The antibody Fv described here covered a patch of helix, loop and strand on a bacterial helix-turn-helix domain protein. That surface offered an exposed isoleucine and other nonpolar side chains, flanked by acidic residues and arginines. All structures and binding outcomes below were computed rather than measured.

Target sequence: MAGIRAARLDRSPRLQRVLELLSDGRWYSTLDIVIGAGVCAVNSCIAELRANGIPVVCRRVGRERFEYRIGSSDGRA

Starting design: VH: QVQLQESGPGLVKPSETLSLTCTVSGFSVKYNTLHWVRQAPGKGLEWLGVIAENLNTFYNTPFTSRLTISVDTSKNQFSLKLSSVTAADTAVYYCARLHHLALLHWGQGTLVTVSS VL: EIVLTQSPDFQSVTPKEKVTITCRASQSVSEKFHWYQQKPDQSPKLLIKHASVLQSGIPSRFSGSGSGTDFTLTINSLEAEDAATYYCQQSDDYPRTFGQGTKLEIK

Modelled complex:
Amino acid sequence: MAGIRAARLDRSPRLQRVLELLSDGRWYSTLDIVIGAGVCAVNSCIAELRANGIPVVCRRVGRERFEYRIGSSDGRA
Amino acid sequence: QVQLQESGPGLVKPSETLSLTCTVSGFSVKYNTLHWVRQAPGKGLEWLGVIAENLNTFYNTPFTSRLTISVDTSKNQFSLKLSSVTAADTAVYYCARLHHLALLHWGQGTLVTVSS
Amino acid sequence: EIVLTQSPDFQSVTPKEKVTITCRASQSVSEKFHWYQQKPDQSPKLLIKHASVLQSGIPSRFSGSGSGTDFTLTINSLEAEDAATYYCQQSDDYPRTFGQGTKLEIK
């Protein structure tokens, strides 16, 4: 990946794997994504998916445990 | 169609290394996560470990010093090595494909007997 | 490590009866919980994923319920082919763990 720009979704197998994992609309923890989609940097993958227009939402489920899913945008972009 | 097939020697001597291969078709090991599970005769299922596409592994606690799970993308194969085996390692060994947190596709299993 | 405890260990059942198998987790796993069936001399087969979602190709007499720590597998009208061992499994954390199994036999 060159520079500080987000990877394009249509050209990034790692982003496509994360999107496919999240495609059932269920909540996945950071570790679920690391292992289930075979990626190392979950926060970067989520940020890049959002930059590609994917509405990933996050919830806190413990002191240092977060979960992610694809949300629907009620009145948001 | 997705298929997984375990293979390896059926008999291994105590103190030696058990070595198994999981050959897969219908998907690429390059982009898939695979788990190993075993079952001693007459006993329940025991989770051994997992390897993710990026070669990250997680091994169940009793096996951390003895277990190695690896992948060979050119042969579309996963492998398991378990060192320093004893009779307690006699079991049917399964490979299974992870899909959305569940183990969806399983191999037929291969029995490994540890005996002198 | 999350321990899963199934009940009962063994049950002898009559065809057409309703069968209930329970599994309790030592801590919440939310809905990250699955059921497998293993018939004699066969590999495990996924029955129920995510606590309550029936896997494609599984007969509708099977259902699952629960969330958190208490989960139930139900077979509403037992068929002879349902004689098998049933395992629960959590996928909330690593290491993954299975329950000890519940063996169903036909009377």

Residues are numbered sequentially along each chain, and those labelled heavy or light belong to the binder. At the start, heavy Thr33, Val50 and Ala52 and light Tyr94 surrounded target Ile35.

Round 1 put tyrosine in place of heavy Glu53, which formed a salt bridge from CDR-H2 to target Arg17, and asparagine in place of light Asp93, a CDR-L3 residue with no stable contact. On a quick pass, the pair seemed to hurt predicted binding, and the start remained the running best. The variant could not be placed reliably on the target. Losing the salt bridge was a plausible cause, though neither mutation was tested alone.

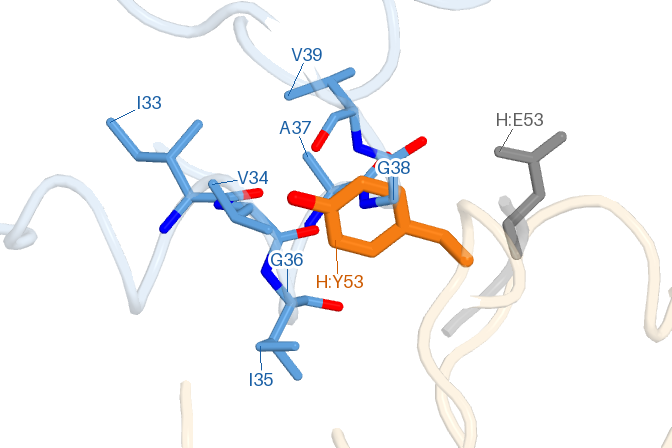
Tyrosine (orange) in place of heavy Glu53 (gray), overlaid on the earlier pose beside target Ile33 to Val39 (blue). These views use one predicted model apiece and draw its polar contacts as dashes; the discussion ignores those that don't recur across predictions.

Round 2 tried arginine in place of heavy His100 in CDR-H3, which hydrogen-bonded to target Glu20, Asp24, Tyr28 and the Leu21 backbone. This left the modelled hold on the target about as it was, and histidine stayed. Arginine made salt bridges with target Glu20 and Asp24 and a hydrogen bond to Ser23, but gave up Tyr28 and Leu21, while heavy Tyr31 lost target Pro13. The gains and losses may have cancelled.

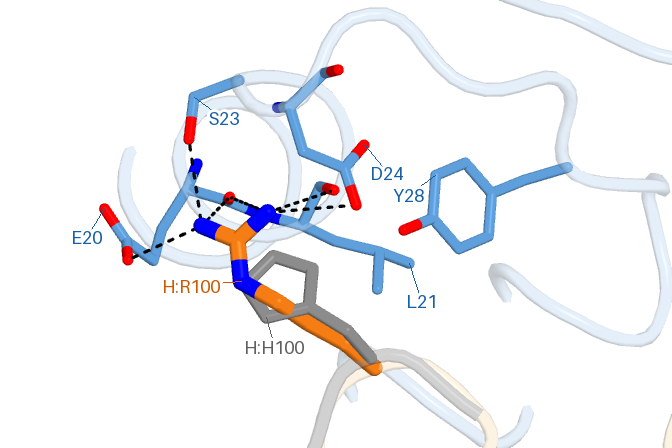
Arginine in place of heavy His100, with target Glu20, Leu21, Ser23, Asp24 and Tyr28.

Round 3 placed glutamine in place of heavy Leu98, a CDR-H3 residue that only grazed target Gly36. Carrying it, the design was predicted to be a far stronger binder and became the running best. Glutamine also just grazed Gly36, while heavy Tyr31 lost target Pro13 and heavy His100 lost its hydrogen bond to target Glu20. These contacts did not explain the gain.

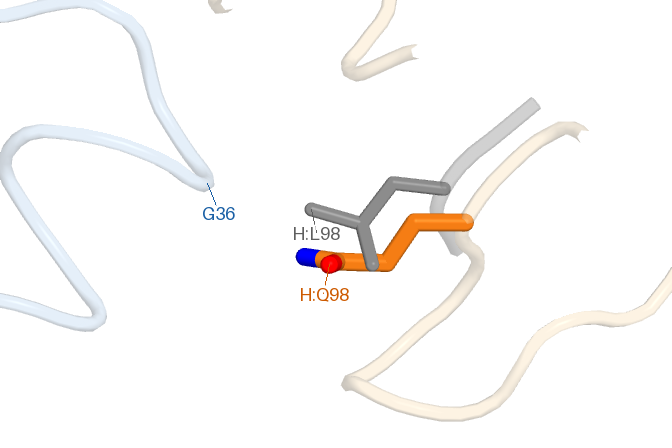
Glutamine in place of heavy Leu98, near target Gly36.

Round 4 combined arginine in place of heavy Asn54 with aspartate in place of heavy Leu101. The CDR-H2 asparagine had rested on target Gly38 and hydrogen-bonded to the Val39 backbone, and the CDR-H3 leucine had lain against target Tyr28 and Asp32. The pair was likely a major setback and was dropped. No dependable pose emerged. Aspartate may have been repelled by Asp32, or arginine may have crowded the target loop.

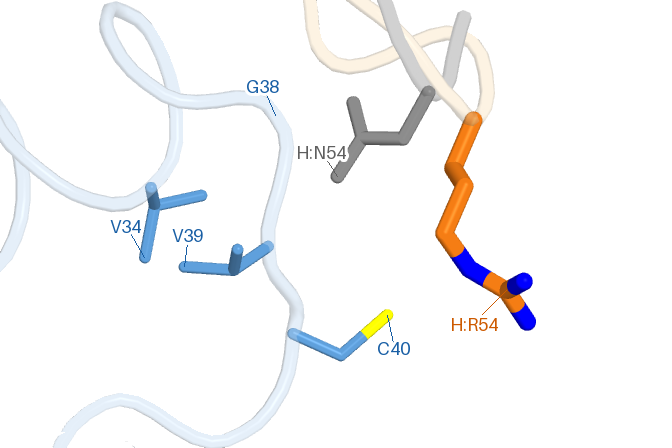
Arginine in place of heavy Asn54, with target Val34, Gly38, Val39 and Cys40.

Round 5 tested alanine in place of heavy Glu53, which leaned on target Arg17 and paired with its charge. With this mutation, affinity was expected to fall sharply, so glutamate stayed. The binding geometry became uncertain. Alanine cannot form a salt bridge, which suggested that the charge pairing mattered in this design.

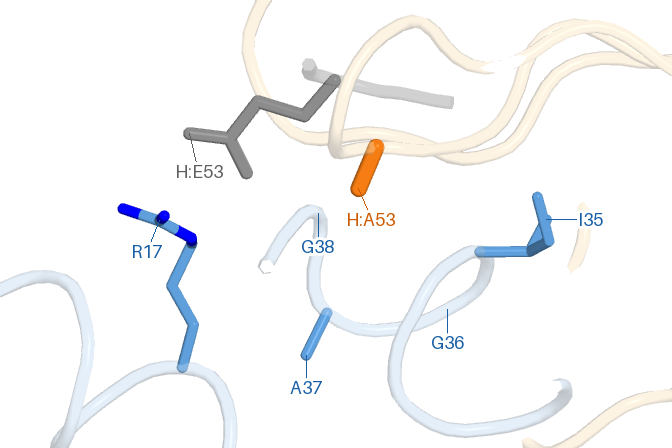
Alanine in place of heavy Glu53, overlaid on the earlier pose with target Arg17 and Ile35 to Gly38.

Round 6 introduced lysine in place of light Ser91, a CDR-L3 residue that brushed target Asp32. At first look, it seemed to hurt predicted binding badly, and it was discarded. The complex had no convincing arrangement. Although a positive charge near an aspartate can be favorable, the long side chain may have lacked room.

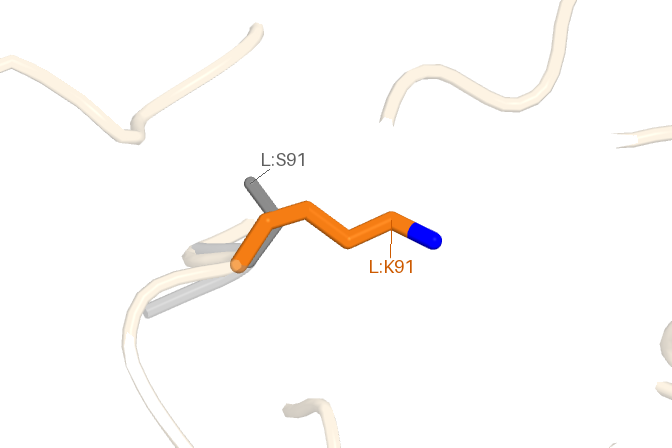
Lysine in place of light Ser91, with no target residue near enough to draw.

Round 7 put leucine in place of heavy Val50, which pressed against target Ile35 from CDR-H2. It left the computed hold far looser than that of the running best, and valine was retained. No trustworthy contacts could be read. Both residues are nonpolar, so leucine's extra length or different branching probably disturbed the fit around Ile35.

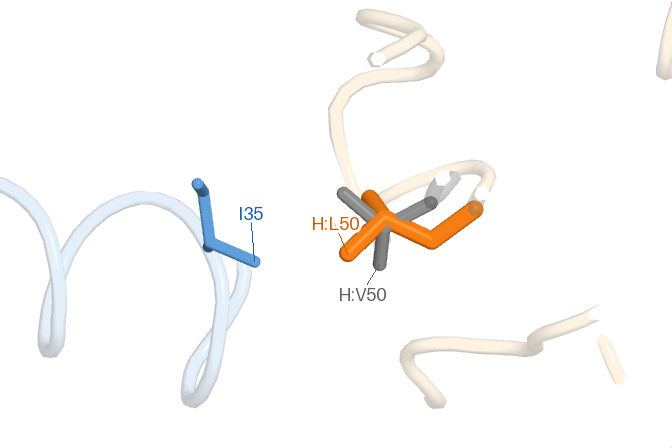
Leucine in place of heavy Val50, beside target Ile35.

Round 8 tried leucine in place of light Ser91, the serine in marginal contact with target Asp32. Carrying it, the design was predicted to be a far weaker binder and was set aside. Its pose was unresolved. A charged and a nonpolar replacement had now fared alike, pointing to size as the likely problem.

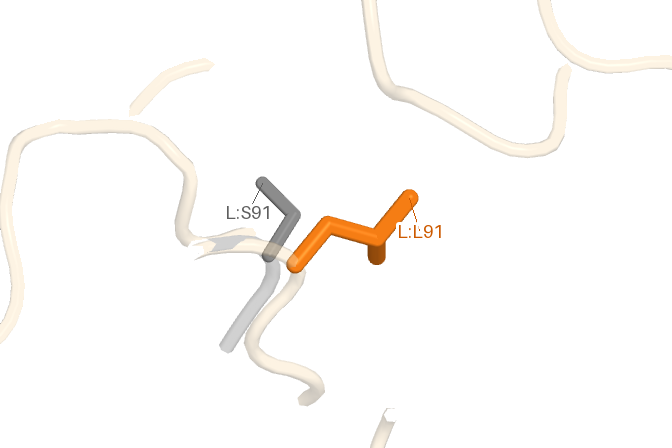
Leucine in place of light Ser91, with no target residue within drawing range.

Round 9 paired glycine in place of light Lys32 with asparagine in place of light Asp93. The CDR-L1 lysine had formed salt bridges with target Asp32 and Glu67 while sitting near the like-charged Arg65, which light Asp93 now skimmed. The combination was likely a severe setback and was not kept. It gave no reliable pose. Removing the salt bridges offered a reasonable explanation, but the asparagine, also present in round 1, could have contributed.

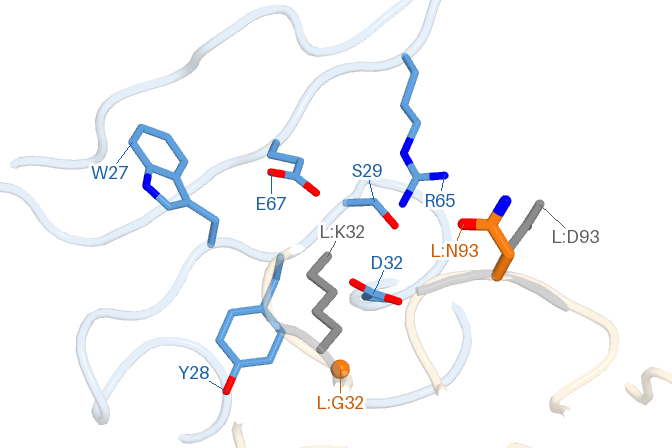
Glycine in place of light Lys32 and asparagine in place of light Asp93, overlaid on the earlier pose near target Asp32, Arg65 and Glu67.

Round 10 brought in arginine in place of light Val53, a CDR-L2 residue at the very edge of target Arg26. Were the binder to carry it, affinity was predicted to drop steeply, so valine remained. The binder's position could not be settled, and repulsion between the two arginines was a possible reason.

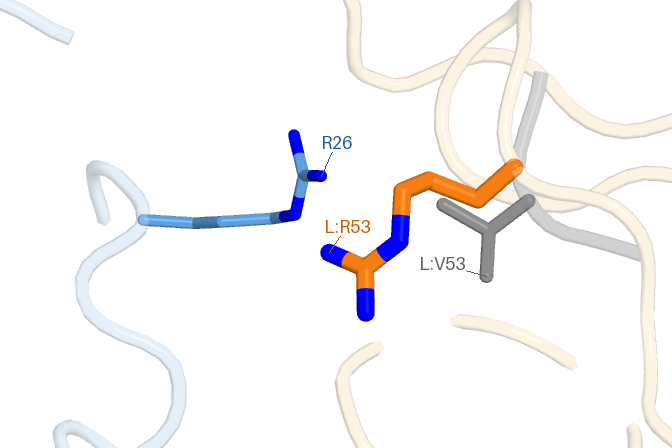
Arginine in place of light Val53, near target Arg26.

Round 11 tested histidine in place of heavy Leu101, which lay against target Tyr28 and Asp32. A quick assessment suggested great harm to predicted binding, and the running best stood. No clear pose was found. A rigid, polar ring probably could not reproduce leucine's nonpolar fit on the tyrosine, a reading also compatible with round 4.

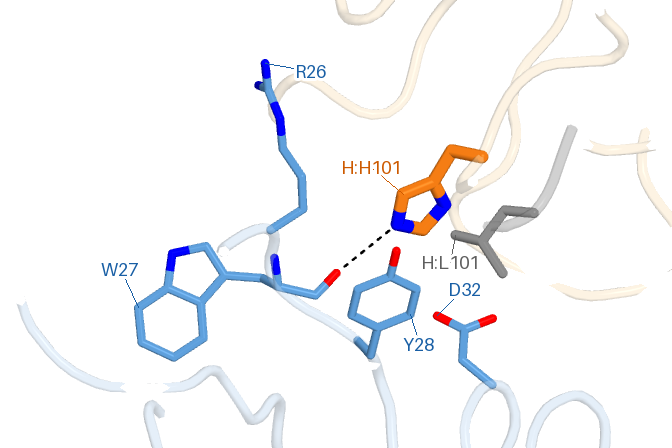
Histidine in place of heavy Leu101, with target Arg26, Trp27, Tyr28 and Asp32.

Round 12 introduced leucine in place of heavy Phe58, a CDR-H2 residue with no consistent target contact. It was likely an improvement, and it joined heavy Gln98 in the running best. Leucine settled against target Ile35. The smaller, more flexible side chain apparently extended the nonpolar enclosure of that residue in a way the aromatic ring had not.

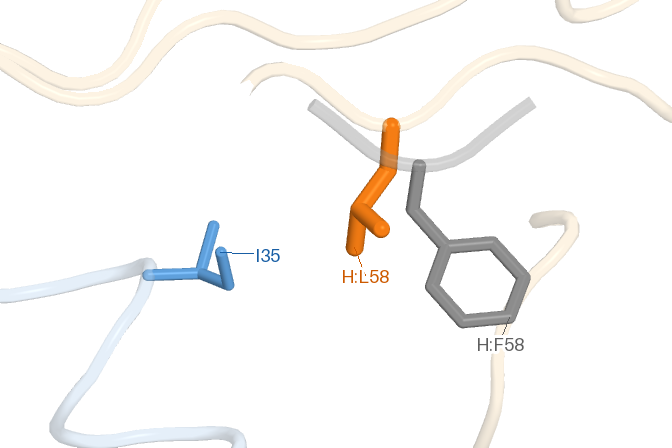
Leucine in place of heavy Phe58, beside target Ile35.

Round 13 put isoleucine in place of light His50, which rested on target Arg26 from CDR-L2. This left the modelled grip looser, and histidine was kept. Isoleucine still lay against Arg26, so a lost contact did not explain the result. A flat, polar ring may suit arginine's guanidinium group better than a branched hydrocarbon does.

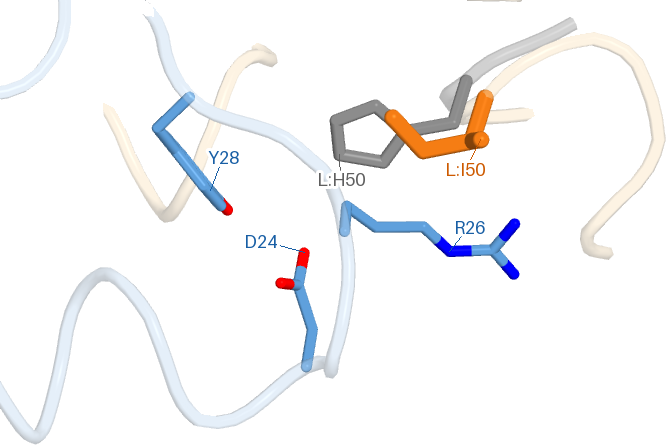
Isoleucine in place of light His50, with target Asp24, Arg26 and Tyr28.

Round 14 tried histidine in place of heavy Tyr31, the CDR-H1 residue lying against target Arg17. Carrying it, the design was predicted to bind much like the running best, which stayed unchanged. Histidine made only glancing contact with Arg17, suggesting that the tyrosine's packing had contributed little.

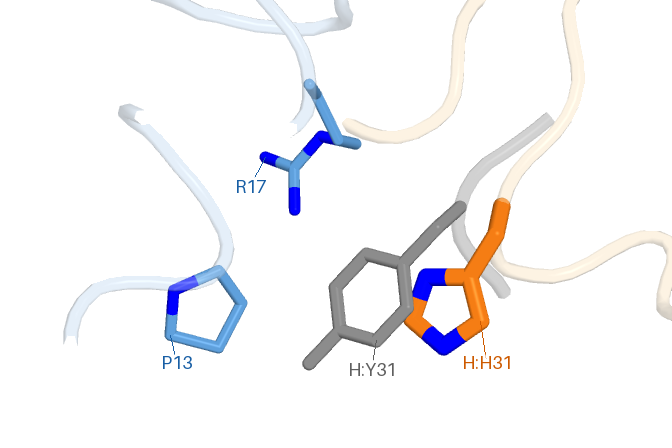
Histidine in place of heavy Tyr31, with target Pro13 and Arg17.

Round 15 combined threonine in place of heavy Tyr31 with alanine in place of heavy Glu53. The tyrosine still lay on target Arg17, whereas the glutamate by now only brushed target Gly38. With both mutations, affinity was expected to rise, and the variant became the running best. Threonine scarcely reached Arg17, and alanine packed against it. Unlike in round 5, there was no salt bridge to lose, and the smaller threonine may have made room for the new contact. Neither mutation could be credited alone.

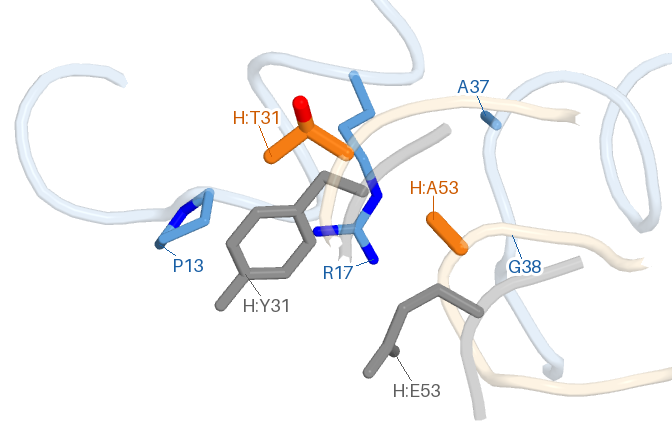
Threonine in place of heavy Tyr31 and alanine in place of heavy Glu53, with target Pro13, Arg17, Ala37 and Gly38.

The best design of the series therefore carried heavy Thr31, Ala53, Leu58 and Gln98, with the light chain unchanged. It was predicted to bind far better than the start, through a confidently modelled interface.

Final design: VH: QVQLQESGPGLVKPSETLSLTCTVSGFSVKTNTLHWVRQAPGKGLEWLGVIAANLNTLYNTPFTSRLTISVDTSKNQFSLKLSSVTAADTAVYYCARQHHLALLHWGQGTLVTVSS VL: EIVLTQSPDFQSVTPKEKVTITCRASQSVSEKFHWYQQKPDQSPKLLIKHASVLQSGIPSRFSGSGSGTDFTLTINSLEAEDAATYYCQQSDDYPRTFGQGTKLEIK

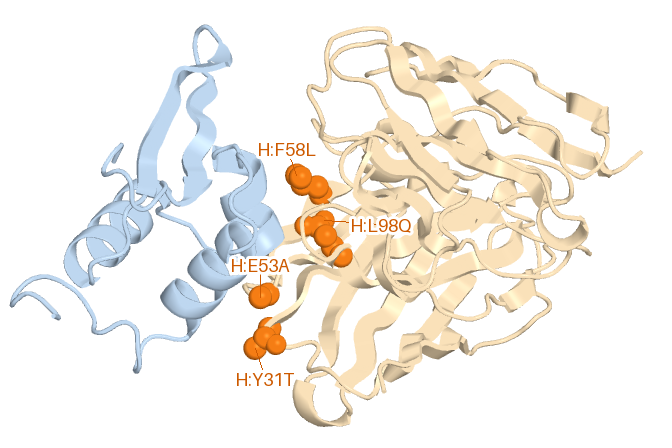
The final complex, with the target pale blue, the binder pale orange and side chains that differ from the start as orange spheres.

Overall, the predictions favored a close, largely nonpolar enclosure of target Ile35 by heavy Thr33, Val50, Ala52 and Leu58 and light Tyr94, with the threonine also hydrogen-bonding to the target backbone and heavy Asn54 resting on nearby Gly38. In CDR-H3 they favored glutamine at heavy 98, a hydrogen-bond donor such as histidine or arginine at heavy 100 facing target Asp24, and leucine at heavy 101 against target Tyr28. The light chain supplied complementary charges, with Glu31 meeting target Arg26, Lys32 meeting target Asp32 and Glu67, and Asp92 meeting target Arg65. The ring of light His50 also lay on Arg26.

The predictions disfavored larger side chains at heavy 50 and light 91, a polar residue at heavy 101, isoleucine at light 50 and a positive charge at light 53. At heavy 53 the preference depended on context: alanine fared poorly when it removed a salt bridge to target Arg17, but was favored alongside heavy Thr31 once that bridge was already gone.